Client: The target is restriction endonuclease subunit S from Mycoplasmopsis felifaucium, or possibly one domain of it: KIGEFFKNIDNLITQTSNNLDKLKDVKKSLLKKMFPREGKLVPEIRFSQFNDLWKVVKLNEISRYTISNLNVSDANYNGKYALYDALCKIGYTDKTAINKPYITIIKDGAGIGRVRVLQENTMFIGTMGAIHNNQEVNINFLYHIMSKFDFSISSIGTAIPHIYWSDYSENLVEISELIEQSKIAEFLTAVDKLITLTNKKLTKLKDIKKALLQKMFV

The starting design is a minibinder of 69 residues: MTKEEAKKKIEEGFDEFIKNQGGHPNAELIKTLYKILLGALEFPKFEPSNPIFQTLLNIYLQLLEEAAQ

Computed backbone of the complex, before any changes:
């Protein structure tokens, strides 16, 4: 019956929403436990084959920063390379692309300091900066390190906050050997995928409920 | 529950899911959780009794049950 169907979809929405919250808490706990805490050189949770101390380096010793001169007006309907703004793909460009995965960071305004990994053969618009790993660090591992940064401290004390590569790149971070970085990154990225998929399911369930309610009033 | 018991439960649930409901909309979630749970068992100090593991396992089992309906 219609009433029982709506009860069932409401239960699924609630269950999925609760799972999303729990997974976000799992991610926070893993970020705390899988990286060394302040003053330590080993993480609390670690894969069994690794015993070496992590080393302390500056962010600018393991990465570099580039800018983009592209803007929204450079987005075409067709082209070789997907062009991204702070939220999503906005079109294509044939002009230029970065040839390996990289991190974009929002440098001012809404979402300041938020990081994202973009894939090779894509480009980004100038509202962001790009951070590129060197051979000592895995890009997805670096992403998880940077996702932990508290940029409220790094902001220049102005009415409109802005973060600068020259400032935050002096931050000290801990890195393991590359093989360990890869396993940590793969594990944490899978958790991020799980969060994304759970949110997608929640949205789909809500859309289904909305569509059914609309049919009842038509 | 031991790591051996947890691994067996995870693998049996996955095999049954793939055999019977592999096309279900939960498939990608279930596959992702399967990989995460098996990976978590490789951590020496990450026992199945750990709340993080239990949270992940419970979500996995809920999704399997949902798919079977």
């Amino acid at each position: 019956k219609i009433g029982e169907f709506f009860k069932n979809i409401d239960n699924l929405i609630t269950q999925t929403s609760n799972n999303l919250d729990k997974l976000k808490d799992v991610k926070k706990s893993l970020l705390k436990k899988m990286f060394p805490r302040e003053g330590k050189l080993v993480p609390e949770i670690r894969f069994s084959q690794f015993n070496d101390l992590w080393k302390v380096v500056k962010l600018n010793e393991i990465s570099r920063y580039t800018i983009s001169n592209l803007n929204v007006s450079d987005a075409n309907y067709n082209g070789k390379y997907a062009l991204y703004d702070a939220l999503c793909k906005i079109g294509y460009t044939d002009k230029t692309a970065i040839n390996k995965p990289y991190i974009t960071i929002i440098k001012d305004g809404a979402g300041i300091g938020r990081v994202r990994v973009l894939q090779e053969n894509t480009m980004f618009i100038g509202t962001m900066g790009a951070i590129h790993n060197n051979q000592e660090v895995n890009i997805n591992f670096l992403y998880h390190i940077m996702s932990k940064f508290d940029f409220s401290i790094s902001s220049i004390g102005t009415a409109i906050p802005h973060i600068y590569w020259s400032d935050y790149s002096e931050n000290l971070v801990e890195i393991s050997e590359l093989i360990e970085q890869s396993k940590i990154a793969e594990f944490l990225t899978a958790v991020d995928k799980l969060i994304t998929l759970t949110n997608k399911k929640l949205t789909k369930l809500k859309d289904i409920k909305k569509a059914l309610l609309q049919k009842m009033f038509v | 529950m031991t790591k051996e018991e947890a691994k067996k439960k995870i693998e049996e649930g996955f095999d049954e899911f793939i055999k019977n409901q592999g096309g279900h909309p939960n498939a990608e979630l279930i596959k992702t959780l399967y990989k995460i749970l098996l990976g978590a068992l490789e951590f020496p100090k990450f026992e199945p009794s750990n709340p993080i593991f239990q949270t992940l396992l419970n979500i996995y089992l809920q999704l399997l049950e949902e798919a079977a309906q």

Where does it sit?

Consultant: On a mostly helical surface. The binder's second helix lies along target F187, A190, V191, L194 and L197, and its third follows the target helix that carries L12, L23, V26 and L30. From the connecting loop, binder F43 reaches target M34, I45, R46, F47 and F187. Target K183, K193 and K201 form salt bridges around these largely nonpolar contacts. Every structure and effect on binding we discuss is predicted by computation, not measured.

Client: What does E66M do, near the end of the binder's third helix?

Consultant: Predicted affinity decreases sharply. Binder E66 rests against target L12 and forms a salt bridge with target K201. Methionine has no charge and only grazes target L12, Q15 and K201. Farther away, the salt bridge between binder E42 and target K183 also disappears. The swap seems to surrender a charge pair without gaining useful packing, so E66 stays.

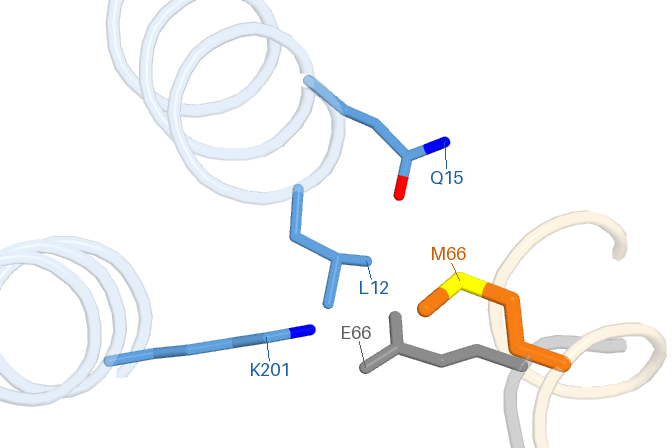
E66M beside target L12, Q15 and K201, with the old side chain gray, the new one orange and the target's residues blue. The close-ups each come from a single predicted structure, whose polar contacts are dashed; the discussion ignores those that don't recur across predictions.

Client: And I59W, in the middle of that helix?

Consultant: Computed binding goes down a long way. Binder I59 fits against target N19 and L23, whereas tryptophan keeps N19 and trades L23 for T198. Binder L56 picks up target L23, but binder N26 loses its hydrogen bond to target K201, and binder A40 leaves target F187. Such scattered changes suggest that the large ring shifts how the whole binder sits. I59 is retained.

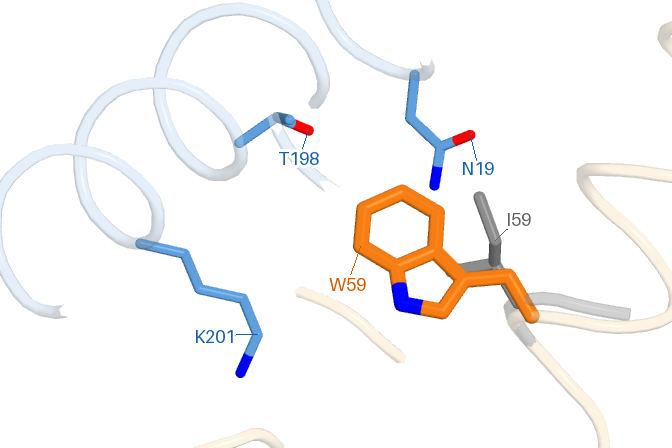
I59W with target N19, T198 and K201, the old binder laid onto the new pose.

Client: What about L29Q, in the binder's second helix?

Consultant: Predicted binding is improved. The leucine touches only target L197. Glutamine keeps that contact, adds target L194 and makes a hydrogen bond to target T198, although binder E28 packs less against target K193. The likely advantage is that glutamine's methylene groups can lie against the leucines while its amide pairs with the threonine. This mutant becomes the best design so far.

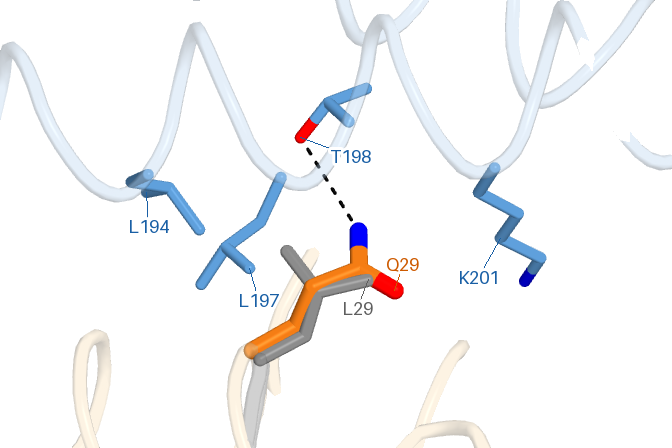
L29Q among target L194, L197, T198 and K201.

Client: Suppose that glutamine then becomes isoleucine, Q29I.

Consultant: Predicted affinity decreases. Isoleucine touches target L197 and K201, but gives up the contact with L194 and the hydrogen bond to T198. Nearby, binder T32 loses contact with target A190 and K193. Both leucine and isoleucine fall short of glutamine, which suggests that a purely nonpolar side chain misses part of what this spot offers. Q29 is kept.

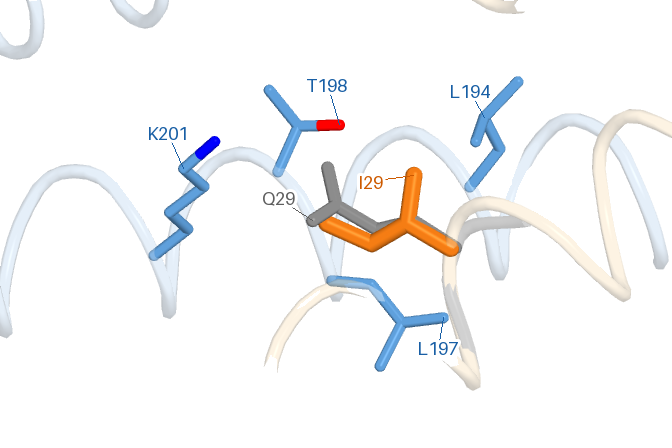
Q29I against target L194, L197, T198 and K201.

Client: How does T32L fare, one turn along the same helix?

Consultant: Predicted binding is essentially unchanged. Threonine and leucine both lie against target A190, K193 and L194, so the larger, greasier side chain finds no new partner. Elsewhere, binder E42 slips off target F47. There appears to be room for leucine but no reward for it, and the design keeps T32.

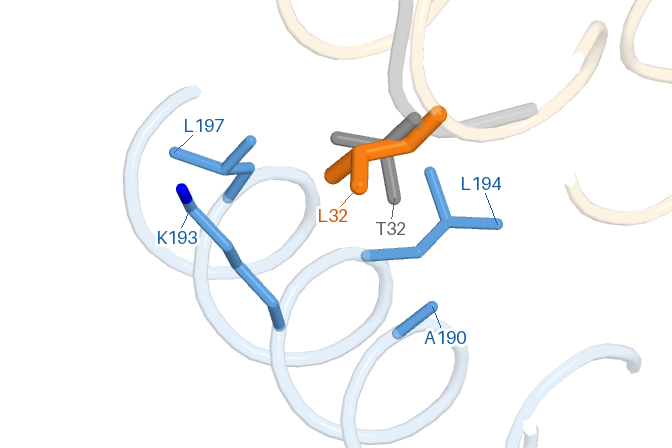
T32L with target A190, K193, L194 and L197.

Client: What happens with N26Y, toward the start of the second helix?

Consultant: There is a large decrease in predicted affinity. Binder N26 hydrogen-bonds to target K201, while tyrosine merely leans on that lysine. Binder Q29 also loses its hydrogen bond to target T198 and its contact with target L194. The ring probably costs both its own position's polar link and its neighbor's fit, so N26 remains.

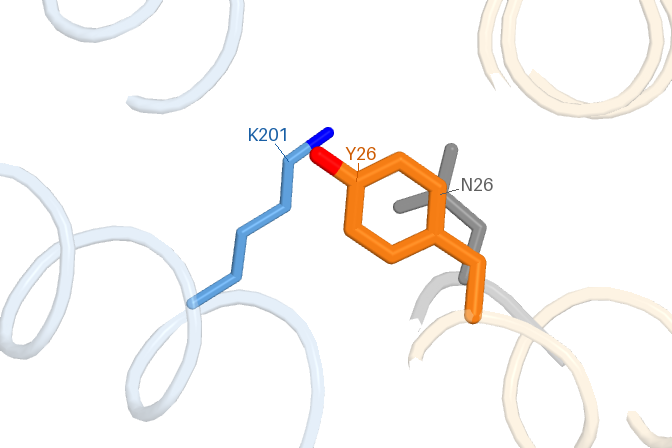
N26Y next to target K201.

Client: Back in the third helix, what does I59L do?

Consultant: Computed binding goes down. Leucine meets target N19 and L23 just as isoleucine does, and the only contact lost is between binder E66 and target L12. The different branching may alter how the helix settles, but the contacts at position 59 do not explain the drop. The swap is left behind.

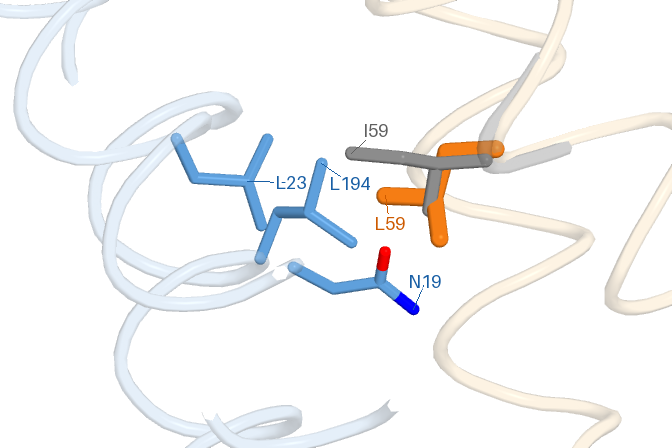
I59L with target N19, L23 and L194.

Client: And Q29E, which turns the binder's amide into an acid?

Consultant: Predicted binding is greatly reduced. Glutamate is close to glutamine in shape and still lies on target L194 and L197, but the hydrogen bond to target T198 is gone, as is the contact of binder T32 with target K193. A plausible reading is that, in this pose, a charge sits beside nonpolar residues with no partner to repay the water it sheds. The best design so far keeps Q29.

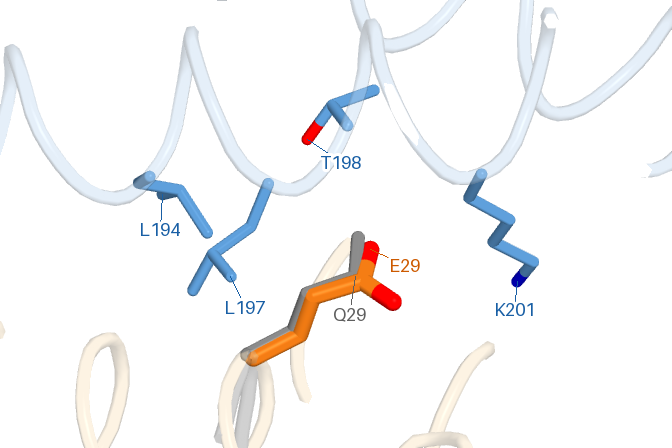
Q29E beside target L194, L197, T198 and K201.

Client: What about E42G, where the binder's second helix ends?

Consultant: Computed binding holds about level. Binder E42 touches target F47, forms a salt bridge with target K183 and shares a backbone hydrogen bond with target S48. Glycine only brushes F47 and S48. That so much can go at so little cost suggests this side chain contributes little overall, as is often true of exposed salt bridges. With nothing gained, E42 stays.

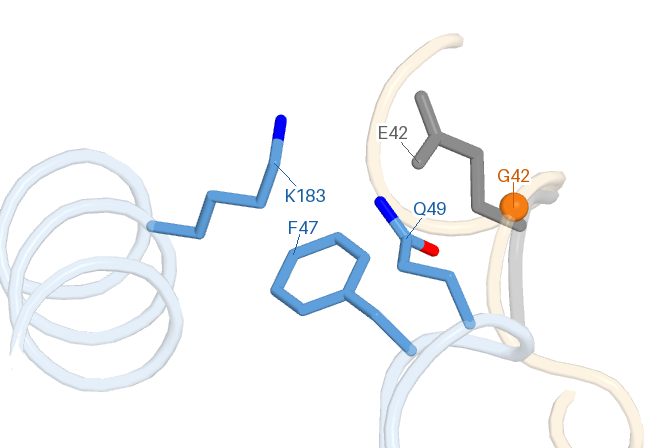
E42G near target F47, Q49 and K183.

Client: How about Q62A, in the third helix?

Consultant: Predicted affinity hardly moves. Binder Q62 lies against target Q15 and hydrogen-bonds to both it and target N19, while alanine scarcely reaches Q15. Water can satisfy these surface amides too, which may be why pairing them brings so little. Q62 is left in place.

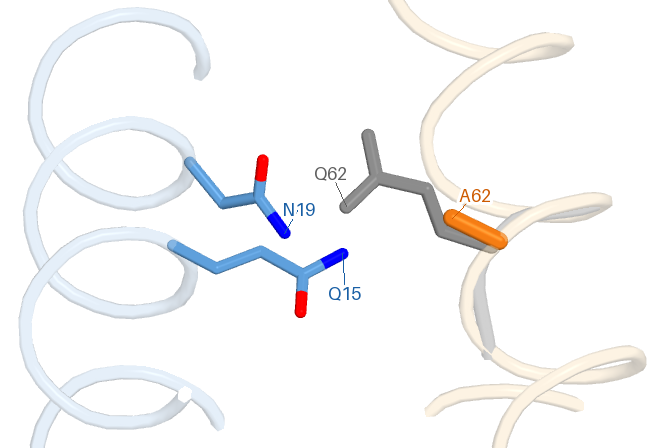
Q62A facing target Q15 and N19.

Client: What does P44E do, in the loop between the binder's second and third helices?

Consultant: Predicted affinity increases. Proline rests on target S48. Glutamate keeps that contact and adds a hydrogen bond from its backbone to the backbone of target R46. Binder E42 gains a further hydrogen bond to target S48, while binder I52 loses touch with target V26. Proline has no backbone NH and restricts the chain's shape, so the benefit may come more from removing it than from adding a charge, though no other swap here separates the two. This mutant, carrying L29Q and P44E, is now the best design so far.

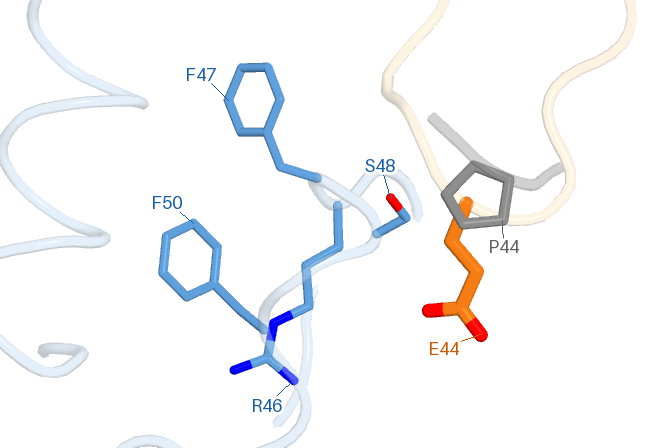
P44E alongside target R46, F47, S48 and F50.

Client: On that design, what comes of E42P, two residues earlier?

Consultant: Computed binding goes down steeply, and the mutant cannot be placed on the target reliably, so its contacts are unknown. Before the swap, binder E42 touches target F47, pairs with target K183 and makes backbone hydrogen bonds with target S48. Since glycine is tolerated in the earlier design, losing the acid is an unlikely explanation. Proline may instead distort the backbone where it meets the target loop. E42 is kept.

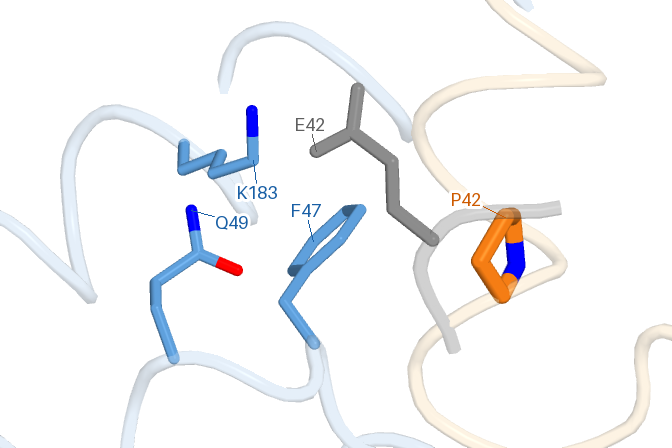
E42P with target F47, Q49 and K183, the mutant laid onto the earlier design's pose.

Client: And I59M, in the third helix?

Consultant: Predicted binding is about the same. Methionine meets target N19 and L23 as isoleucine does, and nothing changes elsewhere. Its flexible, unbranched chain may adapt to a space that suits leucine less well and tryptophan poorly, so shape seems to matter beyond being nonpolar. I59 stays.

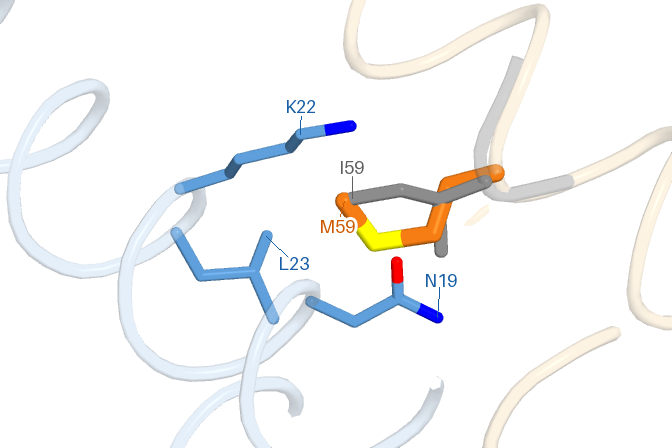
I59M against target N19, K22 and L23.

Client: What does Q62D do, a turn farther on?

Consultant: It leaves predicted affinity much as it is. The shorter aspartate loses glutamine's hydrogen bonds to target Q15 and N19 and makes only glancing contact with Q15. This agrees with the alanine mutant in suggesting that those bonds are dispensable. The swap is not carried forward.

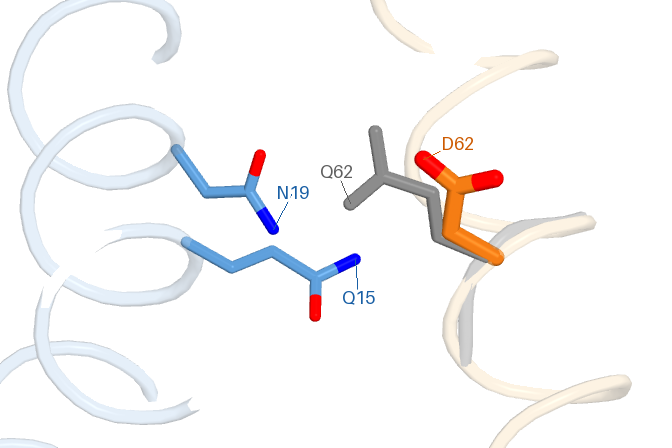
Q62D opposite target Q15 and N19.

Client: What about Q29E again, now that the binder carries P44E?

Consultant: This time predicted binding is roughly unchanged. Glutamate again touches target L194 and L197 and lacks the hydrogen bond to T198, but now it forms a salt bridge with target K201. That pairing may offset the lost bond, even though binder Q62 lets go of target N19 and binder E66 of target L12. The contacts do not show why a distant loop swap should make this difference, so glutamate looks unreliable here. Q29 remains.

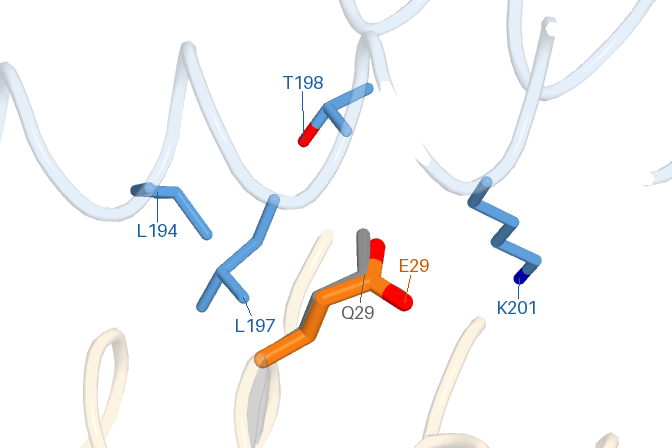
Q29E in the binder carrying P44E, with target L194, L197, T198 and K201.

Client: Which design comes out best overall?

Consultant: The one with L29Q and P44E. Its predicted binding is greatly improved over the start, and its interface is modelled with confidence. Its sequence is: MTKEEAKKKIEEGFDEFIKNQGGHPNAEQIKTLYKILLGALEFEKFEPSNPIFQTLLNIYLQLLEEAAQ

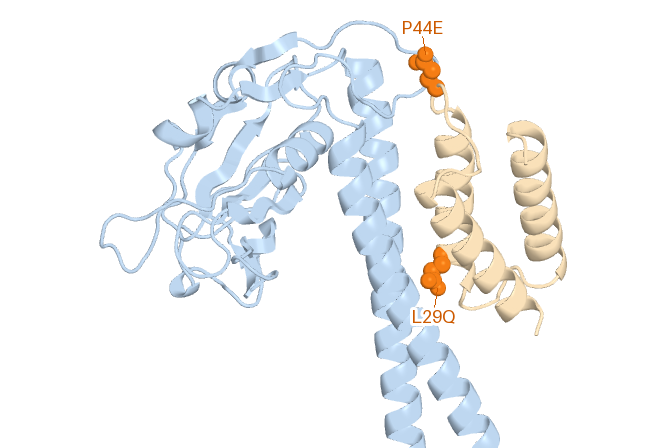
The whole final complex, with the target pale blue, the binder pale orange and the side chains changed by L29Q and P44E as orange spheres.

Client: So what does this target want from a binder?

Consultant: The predictions favor a nonpolar core with well-placed polar groups at its edge. Binder L33, I36, A40 and F43 cover the target surface around F187 and L194, and binder I52 and L56 meet target L30 and V26, though no swap tests these positions. Binder position 59 does best with isoleucine or methionine against target N19 and L23.

Around target T198 and K201, the favored binder residues are a small hydrogen-bonding asparagine at 26, a neutral glutamine at 29 and an acidic glutamate at 66. At binder position 44, the predictions prefer a backbone able to bond with target R46. Binder positions 32, 42 and 62 are more forgiving about their side chains.

The binder residues to avoid, by these predictions, are proline at 42 or 44, tyrosine at 26, tryptophan or leucine at 59, methionine at 66, and a purely nonpolar side chain or an unpaired acid at 29.